# Swaps in a minibinder against a PPC domain-containing protein

The target is a PPC domain-containing protein from Candidatus Thermoplasmatota.

Target sequence: MSFLGSVRAIALRLSPGQDLLRSIEGAAEARGIRTAFLMGIGGLRVGRLGVFDGKGYTPKEIRPRGEGAVEIASLLGNITVKDGRPFAHVHAVLSNGVEVLAGHLLEGSEVWPTAEIVFLATQGEIGRVRDPELGYFRWDI

Starting binder: SDKLKIGEDSIEKIQDFFENHMDFAASYAERIVEEAKEKGFSSEEFREKLMKAAKELMEEFAKQFEEFLENNPEFSEEN

Predicted complex (target, then binder):
């Protein structure tokens, strides 16, 4: 039988200048969210993603071309407990109109003009396990 | 015990669910970029098209995630 329990939806709106990853983790901590899925939409002044190359993650950056934002085509992830605190593992697909960058969200991804995040929070706690072959987060159950 | 126990098949299912969504999102974004290059979209036209697609994708993901939970009740049983 599953331990996850009921799911509650919790919305978060981020403002220009906020660090996307830090703000997701900060909001989870402030609201007592320890286990959740999350999704989001919005824009970035700069996107920073870890791109998996089969052996490890390489930081890469994507910036606007011209006047626009870096647009979030998809933002998906989860919250788990690490060292007693919420830890976010988020994957994003970003574009500036000439390129698409996909990877794991890193610090330094700055919101502009806004981002909206929805947590689908659950009751249980699920530990985090790194998958050595894929480099993606894997539930520890 | 109320400790969460999710089998290896269930872990693979949720990982596959997320990976399929990200693959679809990457493909969708690439198509919009290709259209932008062909038609010479302004930054505003590109933003509008990508934002619309991203909203539709987020809504579709939410629906598919609900279906995933219904089809995999081990993730959603109430305590």
């Amino acid at each position: 039988m599953s331990f996850l329990g009921s799911v509650r939806a919790i919305a978060l709106r981020l403002s220009p200048g906020q660090d996307l990853l830090r703000s997701i983790e900060g909001a989870a901590e402030a609201r007592g969210i320890r286990t959740a899925f999350l999704m989001g939409i919005g824009g970035l002044r700069v996107g920073r993603l870890g791109v998996f190359d089969g052996k490890g993650y390489t930081p890469k950056e994507i910036r606007p071309r011209g006047e626009g934002a870096v647009e979030i085509a998809s933002l998906l992830g989860n919250i788990t407990v690490k060292d007693g605190r919420p830890f976010a593992h988020v994957h994003a697909v970003l574009s500036n109109g000439v390129e698409v960058l996909a990877g794991h969200l890193l610090e330094g991804s700055e919101v502009w003009p806004t981002a909206e995040i929805v947590f689908l929070a659950t009751q249980g706690e699920i530990g985090r396990v790194r998958d050595p072959e894929l480099g993606y987060f894997r539930w520890d159950i | 015990s109320d400790k969460l126990k999710i089998g290896e098949d269930s872990i693979e299912k949720i990982q596959d669910f997320f990976e399929n969504h990200m693959d679809f999102a990457a493909s969708y974004a690439e198509r919009i970029v290709e259209e932008a290059k062909e038609k010479g979209f302004s930054s505003e036209e590109f933003r509008e098209k990508l934002m619309k697609a991203a909203k539709e994708l987020m809504e579709e993901f939410a629906k598919q995630f609900e279906e995933f939970l219904e089809n995999n009740p081990e993730f959603s049983e109430e305590n």

All structures and binding outcomes here are computed rather than measured, so they may be mistaken.

## 1. L50P

Binder Leu50, in helix 2, rests against target Glu71 and Ala73. The binding prediction for L50P is a loss, so the starting design remains the baseline, the best design so far. The variant cannot be placed reliably on the target. Proline lacks a backbone NH and probably distorts the helix.

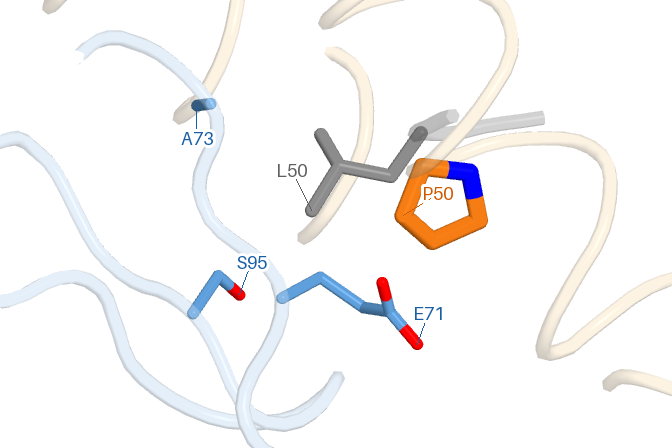
L50P laid onto the baseline pose, with the old side chain gray, the new one orange, and target Glu71, Ala73 and Ser95 blue. The close-ups each come from a single predicted structure, whose polar contacts are dashed; the text follows the consensus of the predictions, so the two can differ.

## 2. A29I/R47F/E78N

Binder Ala29 in helix 1 touches target Val100, Arg47 in helix 2 forms a salt bridge with target Glu71, and Glu78 in the tail meets target Ser6. All told, this variant is predicted to bind more weakly, and it is dropped. Its placement is uncertain. Phenylalanine cannot keep the charge pair, though either other swap could also contribute.

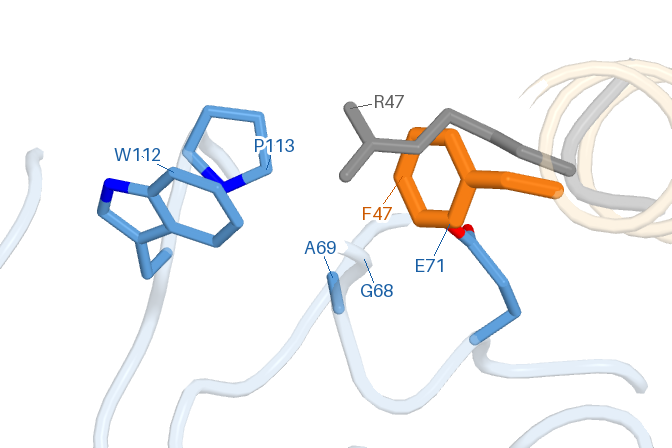
R47F laid onto the baseline pose near target Gly68, Glu71 and Trp112.

## 3. E19A/L50I

Binder Glu19 in helix 1 has no lasting target contact, while Leu50 lies on target Glu71 and Ala73. With E19A/L50I, the baseline is expected to be outperformed, and both swaps carry forward. The binder shifts, with Ile50 keeping the same partners and Ala19 gaining none. Isoleucine's branching may fit this strand better, but the two effects cannot be separated.

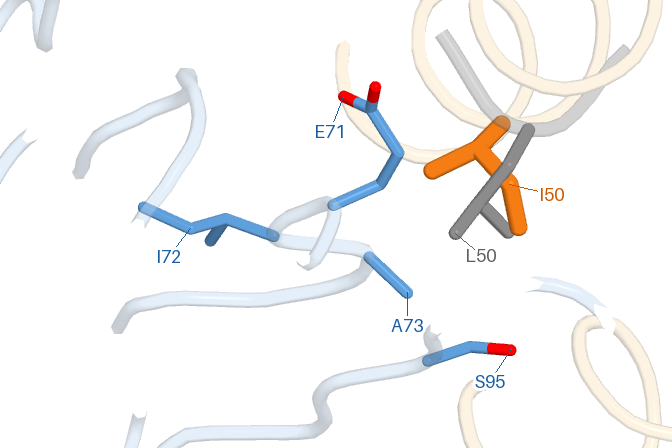
L50I beside target Glu71, Ile72, Ala73 and Ser95.

## 4. K55A

Binder Lys55 in helix 2 makes no consistent target contact in the new baseline. The computed call for K55A is a loss of binding, so lysine stays. Ala55 makes no consistent contact either, but the binder moves and its Arg47 loses the salt bridge to target Glu71. The cost is probably indirect.

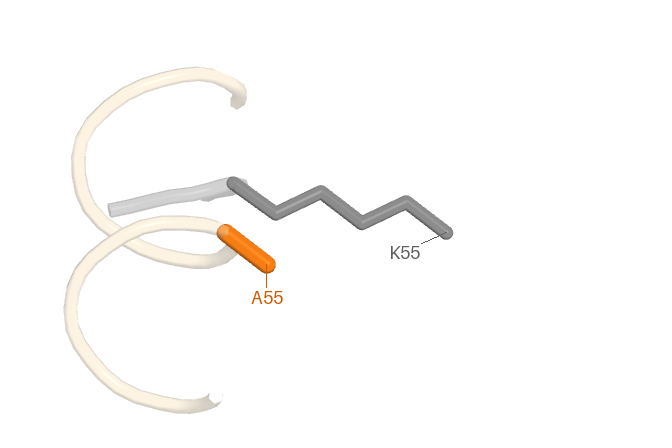
K55A, with no target residue near enough to draw.

## 5. L4F/F46L

Binder Leu4, in the opening loop, grazes target Arg138. Phe46 in helix 2 covers target Glu71, Ser95, Asn96 and Gly97. Overall, the variant is modelled as binding far more weakly and is set aside. No dependable pose emerges. Leucine may cover this patch less well than a flat ring, although L4F could share the blame.

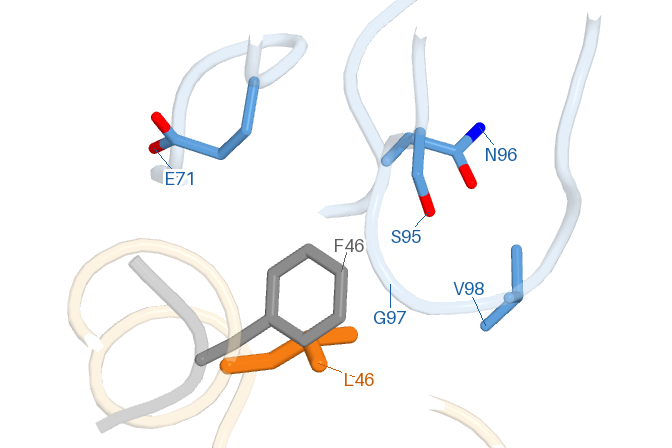
F46L laid onto the baseline pose by target Glu71, Ser95, Asn96 and Gly97.

## 6. S43I/E78D

Binder Ser43 in helix 2 brushes target Gly68, and Glu78 just reaches target Gly124. If these swaps go ahead, the baseline is predicted to be much the better binder, so it stands. The variant has no trustworthy placement, and such light contacts do not explain the drop. Isoleucine might crowd the target loop.

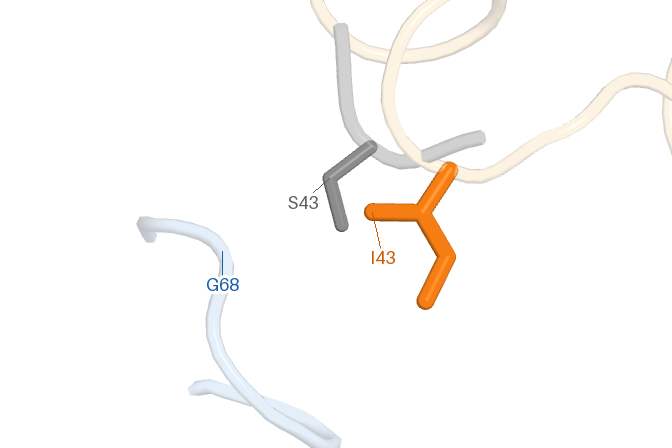
S43I laid onto the baseline pose next to target Gly68.

## 7. A54I

Binder Ala54 in helix 2 sits against target Ile41 and Ala73. The binding prediction for A54I is a large loss, and alanine is kept. The new contacts cannot be assigned with confidence. As a lone swap, it suggests that the helix lies too close to these strands to admit a bulky, branched side chain.

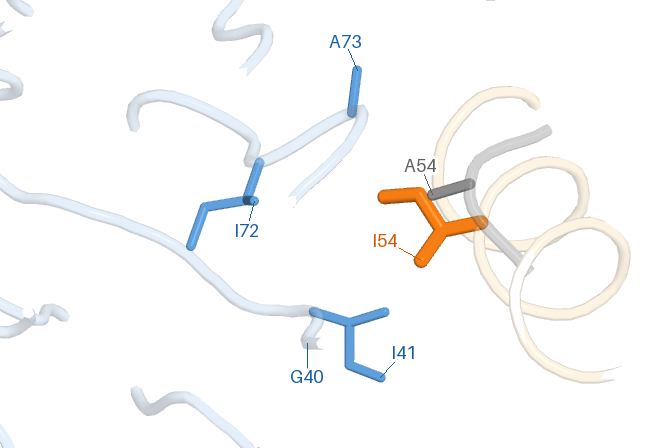
A54I among target Gly40, Ile41, Ile72 and Ala73.

## 8. R47K

Binder Arg47 lies against target Glu71 and pairs with its charge. All told, R47K is expected to bind far more weakly, so arginine stays. No reliable pose results. Lysine keeps the positive charge, which suggests that arginine's reach or broad guanidinium group matters here.

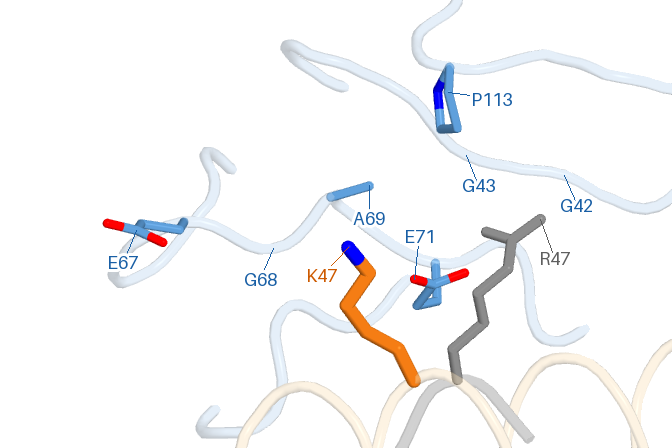
R47K laid onto the baseline pose near target Glu67, Gly68 and Glu71.

## 9. Q15F/A25Y/E70F

Binder Ala25 in helix 1 touches target Val93, while binder Gln15 (helix 1) and Glu70 (helix 2) have no regular partners. Against this variant, the baseline is predicted to bind far better, and it is retained. The variant's position is unresolved. Tyrosine may be too large to fit against target Val93, but no swap is tested alone.

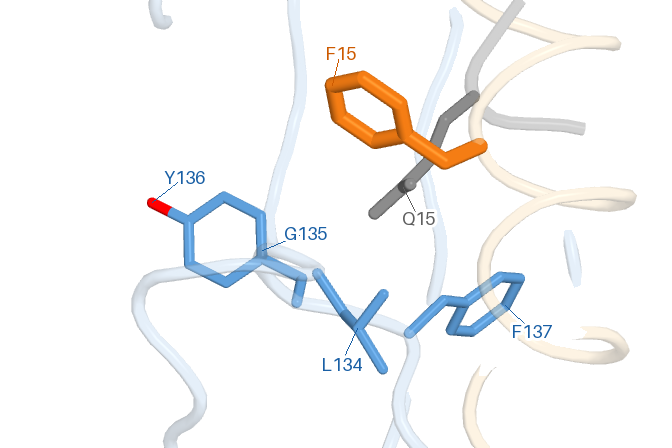
Q15F laid onto the baseline pose near target Leu134, Tyr136 and Phe137.

## 10. A26K/V33T/F65N

In binder helix 1, Ala26 grazes target Val93 and Val100, and Val33 meets target Gly97 and Val98. Phe65 in helix 2 rests on target Phe37 and Leu120. The computed binding call is a gain, and all three swaps enter the baseline.

Thr33 hydrogen-bonds to target Ser95 and contacts target Gly97 through Val100. Lys26 brushes target Val93 and Ala102, while Asn65 only skims target Phe37. As the binder shifts, its Lys37 gains a hydrogen bond to the target Val98 backbone, its Met22 leaves target Val93, and its Arg47 loses the salt bridge. Threonine plausibly helps by adding a hydroxyl to a valine-like shape, though its share is not isolated.

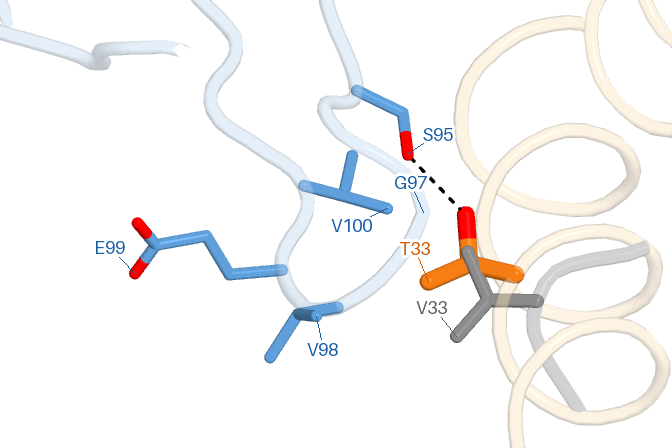
V33T beside target Ser95 and Gly97 through Val100.

## 11. N65F

Binder Asn65 makes only glancing contact with target Phe37, and this swap restores the original residue. Overall, N65F is predicted to bind more strongly and becomes the baseline. The pose adjusts, and the ring again meets target Phe37 and Leu120, hydrophobic partners that likely suit it better than an amide. The previous gain thus probably comes despite F65N.

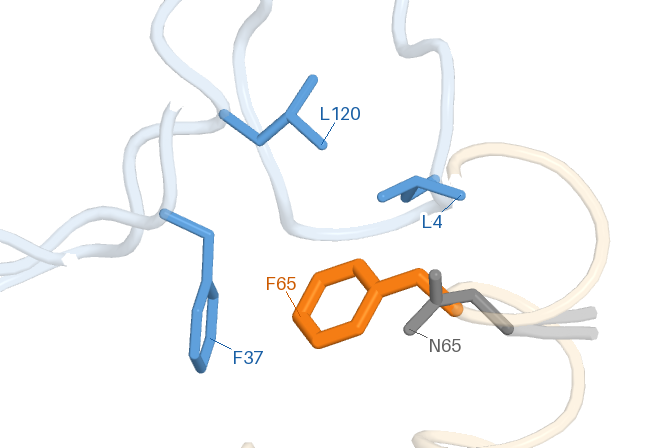
N65F with target Leu4, Phe37 and Leu120.

## 12. L4I/S43Q/I50F

Binder Leu4 grazes target Asp131, Ser43 hydrogen-bonds to the target Gly68 backbone, and Ile50 lies on target Glu71 and Ala73. If these swaps are made, the baseline is expected to be far the better binder, so none is kept.

Ile4 brushes target Ile126, Gln43 bonds to the target backbone at Arg65, Glu67 and Gly68, and Phe50 adds target Ile72 and Ser95. However, the binder moves. Its His21 and Met22 gain contacts around target Ser74, but its Phe18 leaves target Leu76 and its Tyr28 loses a hydrogen bond to the target Ala73 backbone. The larger ring may lever the binder out of position.

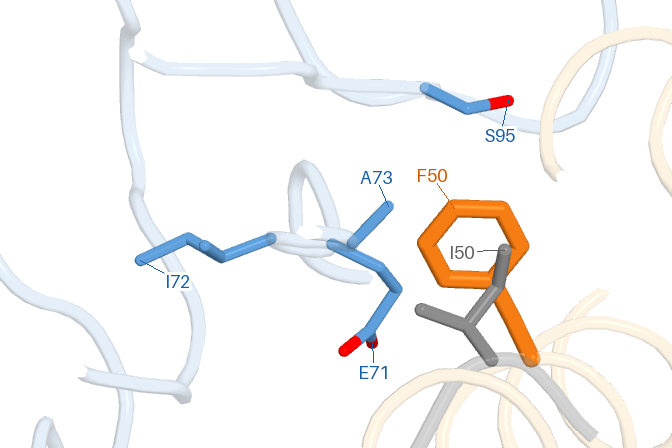
I50F against target Glu71, Ile72, Ala73 and Ser95.

## 13. Q15H/I50F

Binder Gln15 now hydrogen-bonds to the target Asp140 backbone, and Ile50 touches target Glu71 and Ala73. The binding prediction is a large loss, leaving the baseline unchanged. His15 has no stable partner, and Phe50 again adds target Ile72 and Ser95. Binder Phe18 and Tyr28 lose the same contacts as in trial 12, which points toward the shared I50F.

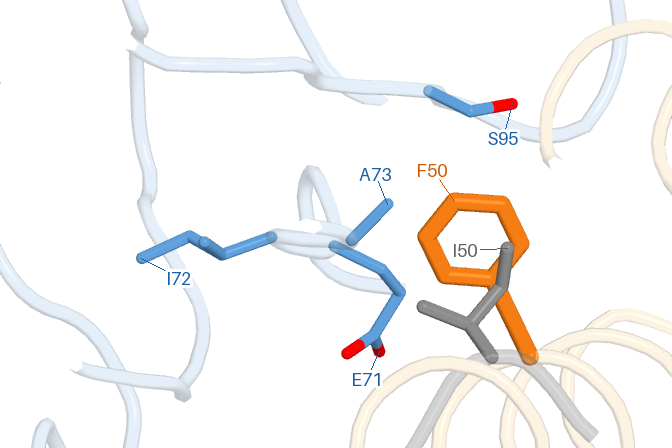
I50F near target Glu71 through Ala73 and Ser95.

## 14. F46R

Binder Phe46 spans target Glu71, Ser95, Asn96 and Gly97. All told, F46R is computed to bind far more weakly and is discarded. Arg46 contacts only target Gly97, hydrogen-bonding to its backbone, and the shifted binder loses the same Phe18 and Tyr28 contacts. Together with trial 5, this suggests that the patch needs a broad aromatic face.

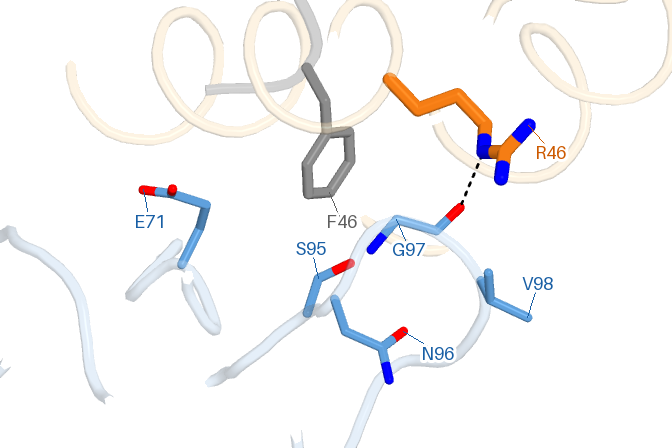
F46R beside target Glu71 and Ser95 through Val98.

## 15. A29T/A36L/A62V

In binder helix 1, Ala29 meets target Val100 and Ala36 skims target Gly97. Ala62 in helix 2 touches target Phe3. Set against this variant, the baseline is predicted to bind much better, and it stays.

Thr29 adds target Ala73 and Val93, while Leu36 and Val62 hold no lasting contacts. The binder shifts, gaining some contacts but losing Phe18's hold on target Leu76 and Gly77 and the hydrogen bond from its Tyr28. Added bulk may prevent close seating, though which swap matters is unclear.

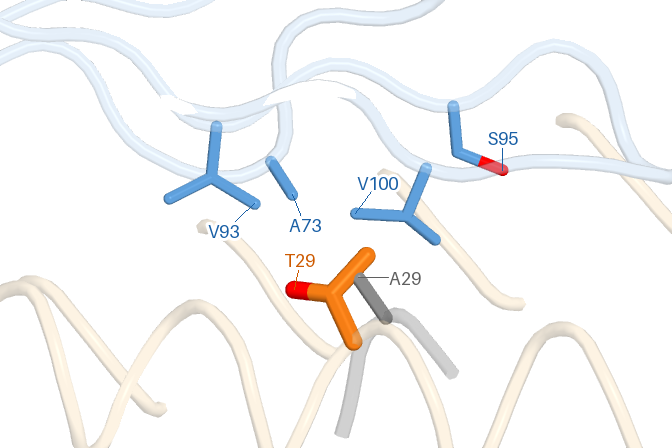
A29T among target Ala73, Val93, Ser95 and Val100.

## 16. D2K/Q15H/M51Q

Binder Asp2 (opening loop) and Met51 (helix 2) lack regular partners, while Gln15 bonds to the target Asp140 backbone. The computed binding call is essentially no change, so the baseline stands. In the shifted pose, His15 meets target Tyr136, Gln51 meets target Ile41, and binder Met58 adds target Gly40. These contacts may offset the lost bond, or it may matter little.

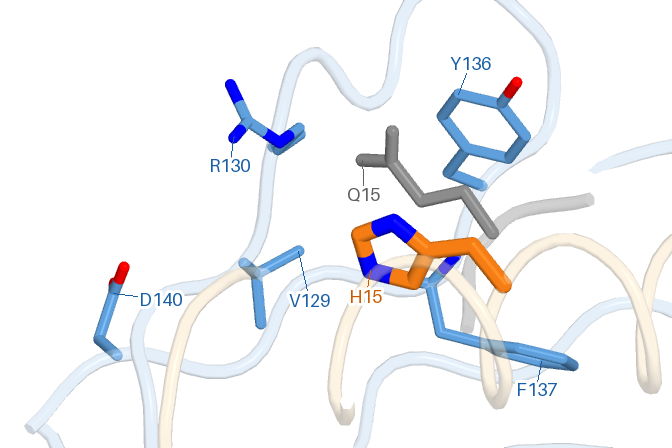
Q15H near target Arg130, Tyr136 and Asp140.

## 17. Q15H/F61N

Binder Gln15 bonds to the target Asp140 backbone, and Phe61 in helix 2 rests on target Met39 and Leu76. With both swaps, the baseline is expected to be roughly matched, and it is kept. His15 has no firm contact and Asn61 retains only target Met39. The binder shifts, bringing its Met22 onto target Ala92 and its Lys26 onto target Val93 and Ala102, perhaps in compensation. Q15H again appears tolerated, further implicating I50F in trial 13.

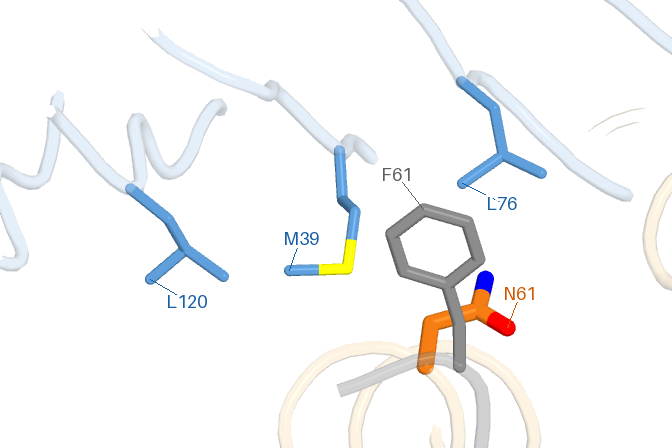
F61N beside target Met39, Leu76 and Leu120.

## The final design and what the target wants

The best design comes from trial 11. It carries E19A/A26K/V33T/L50I and is predicted to bind far better than the start, with a confidently modelled interface.

Final binder: SDKLKIGEDSIEKIQDFFANHMDFAKSYAERITEEAKEKGFSSEEFREKIMKAAKELMEEFAKQFEEFLENNPEFSEEN

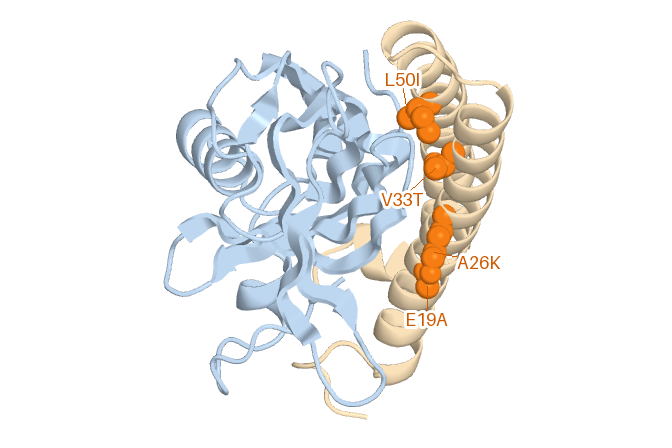
The final complex, with the target pale blue, the binder pale orange and side chains that differ from the start as orange spheres.

The predictions favor two helices seated closely on the target's strands. Aromatic rings suit binder position 46, over target Ser95 to Gly97, and position 65, against target Phe37 and Leu120. Near target Glu71 and Ala73, they favor arginine at binder position 47, a medium aliphatic residue at 50 and a small one at 54. Threonine at binder position 33 offers target Ser95 a hydrogen bond, and alanines at 25 and 29 appear to fit, though this evidence comes from combined swaps. Binder positions 15 and 61 look more tolerant.

In the binder, the predictions disfavor proline or phenylalanine at 50, bulk at 54, arginine at 46, lysine at 47 and alanine at 55. They also favor keeping binder Phe18 on target Leu76 and binder Tyr28 on target Ala73, since several variants that trade these contacts for others are predicted to bind far more weakly.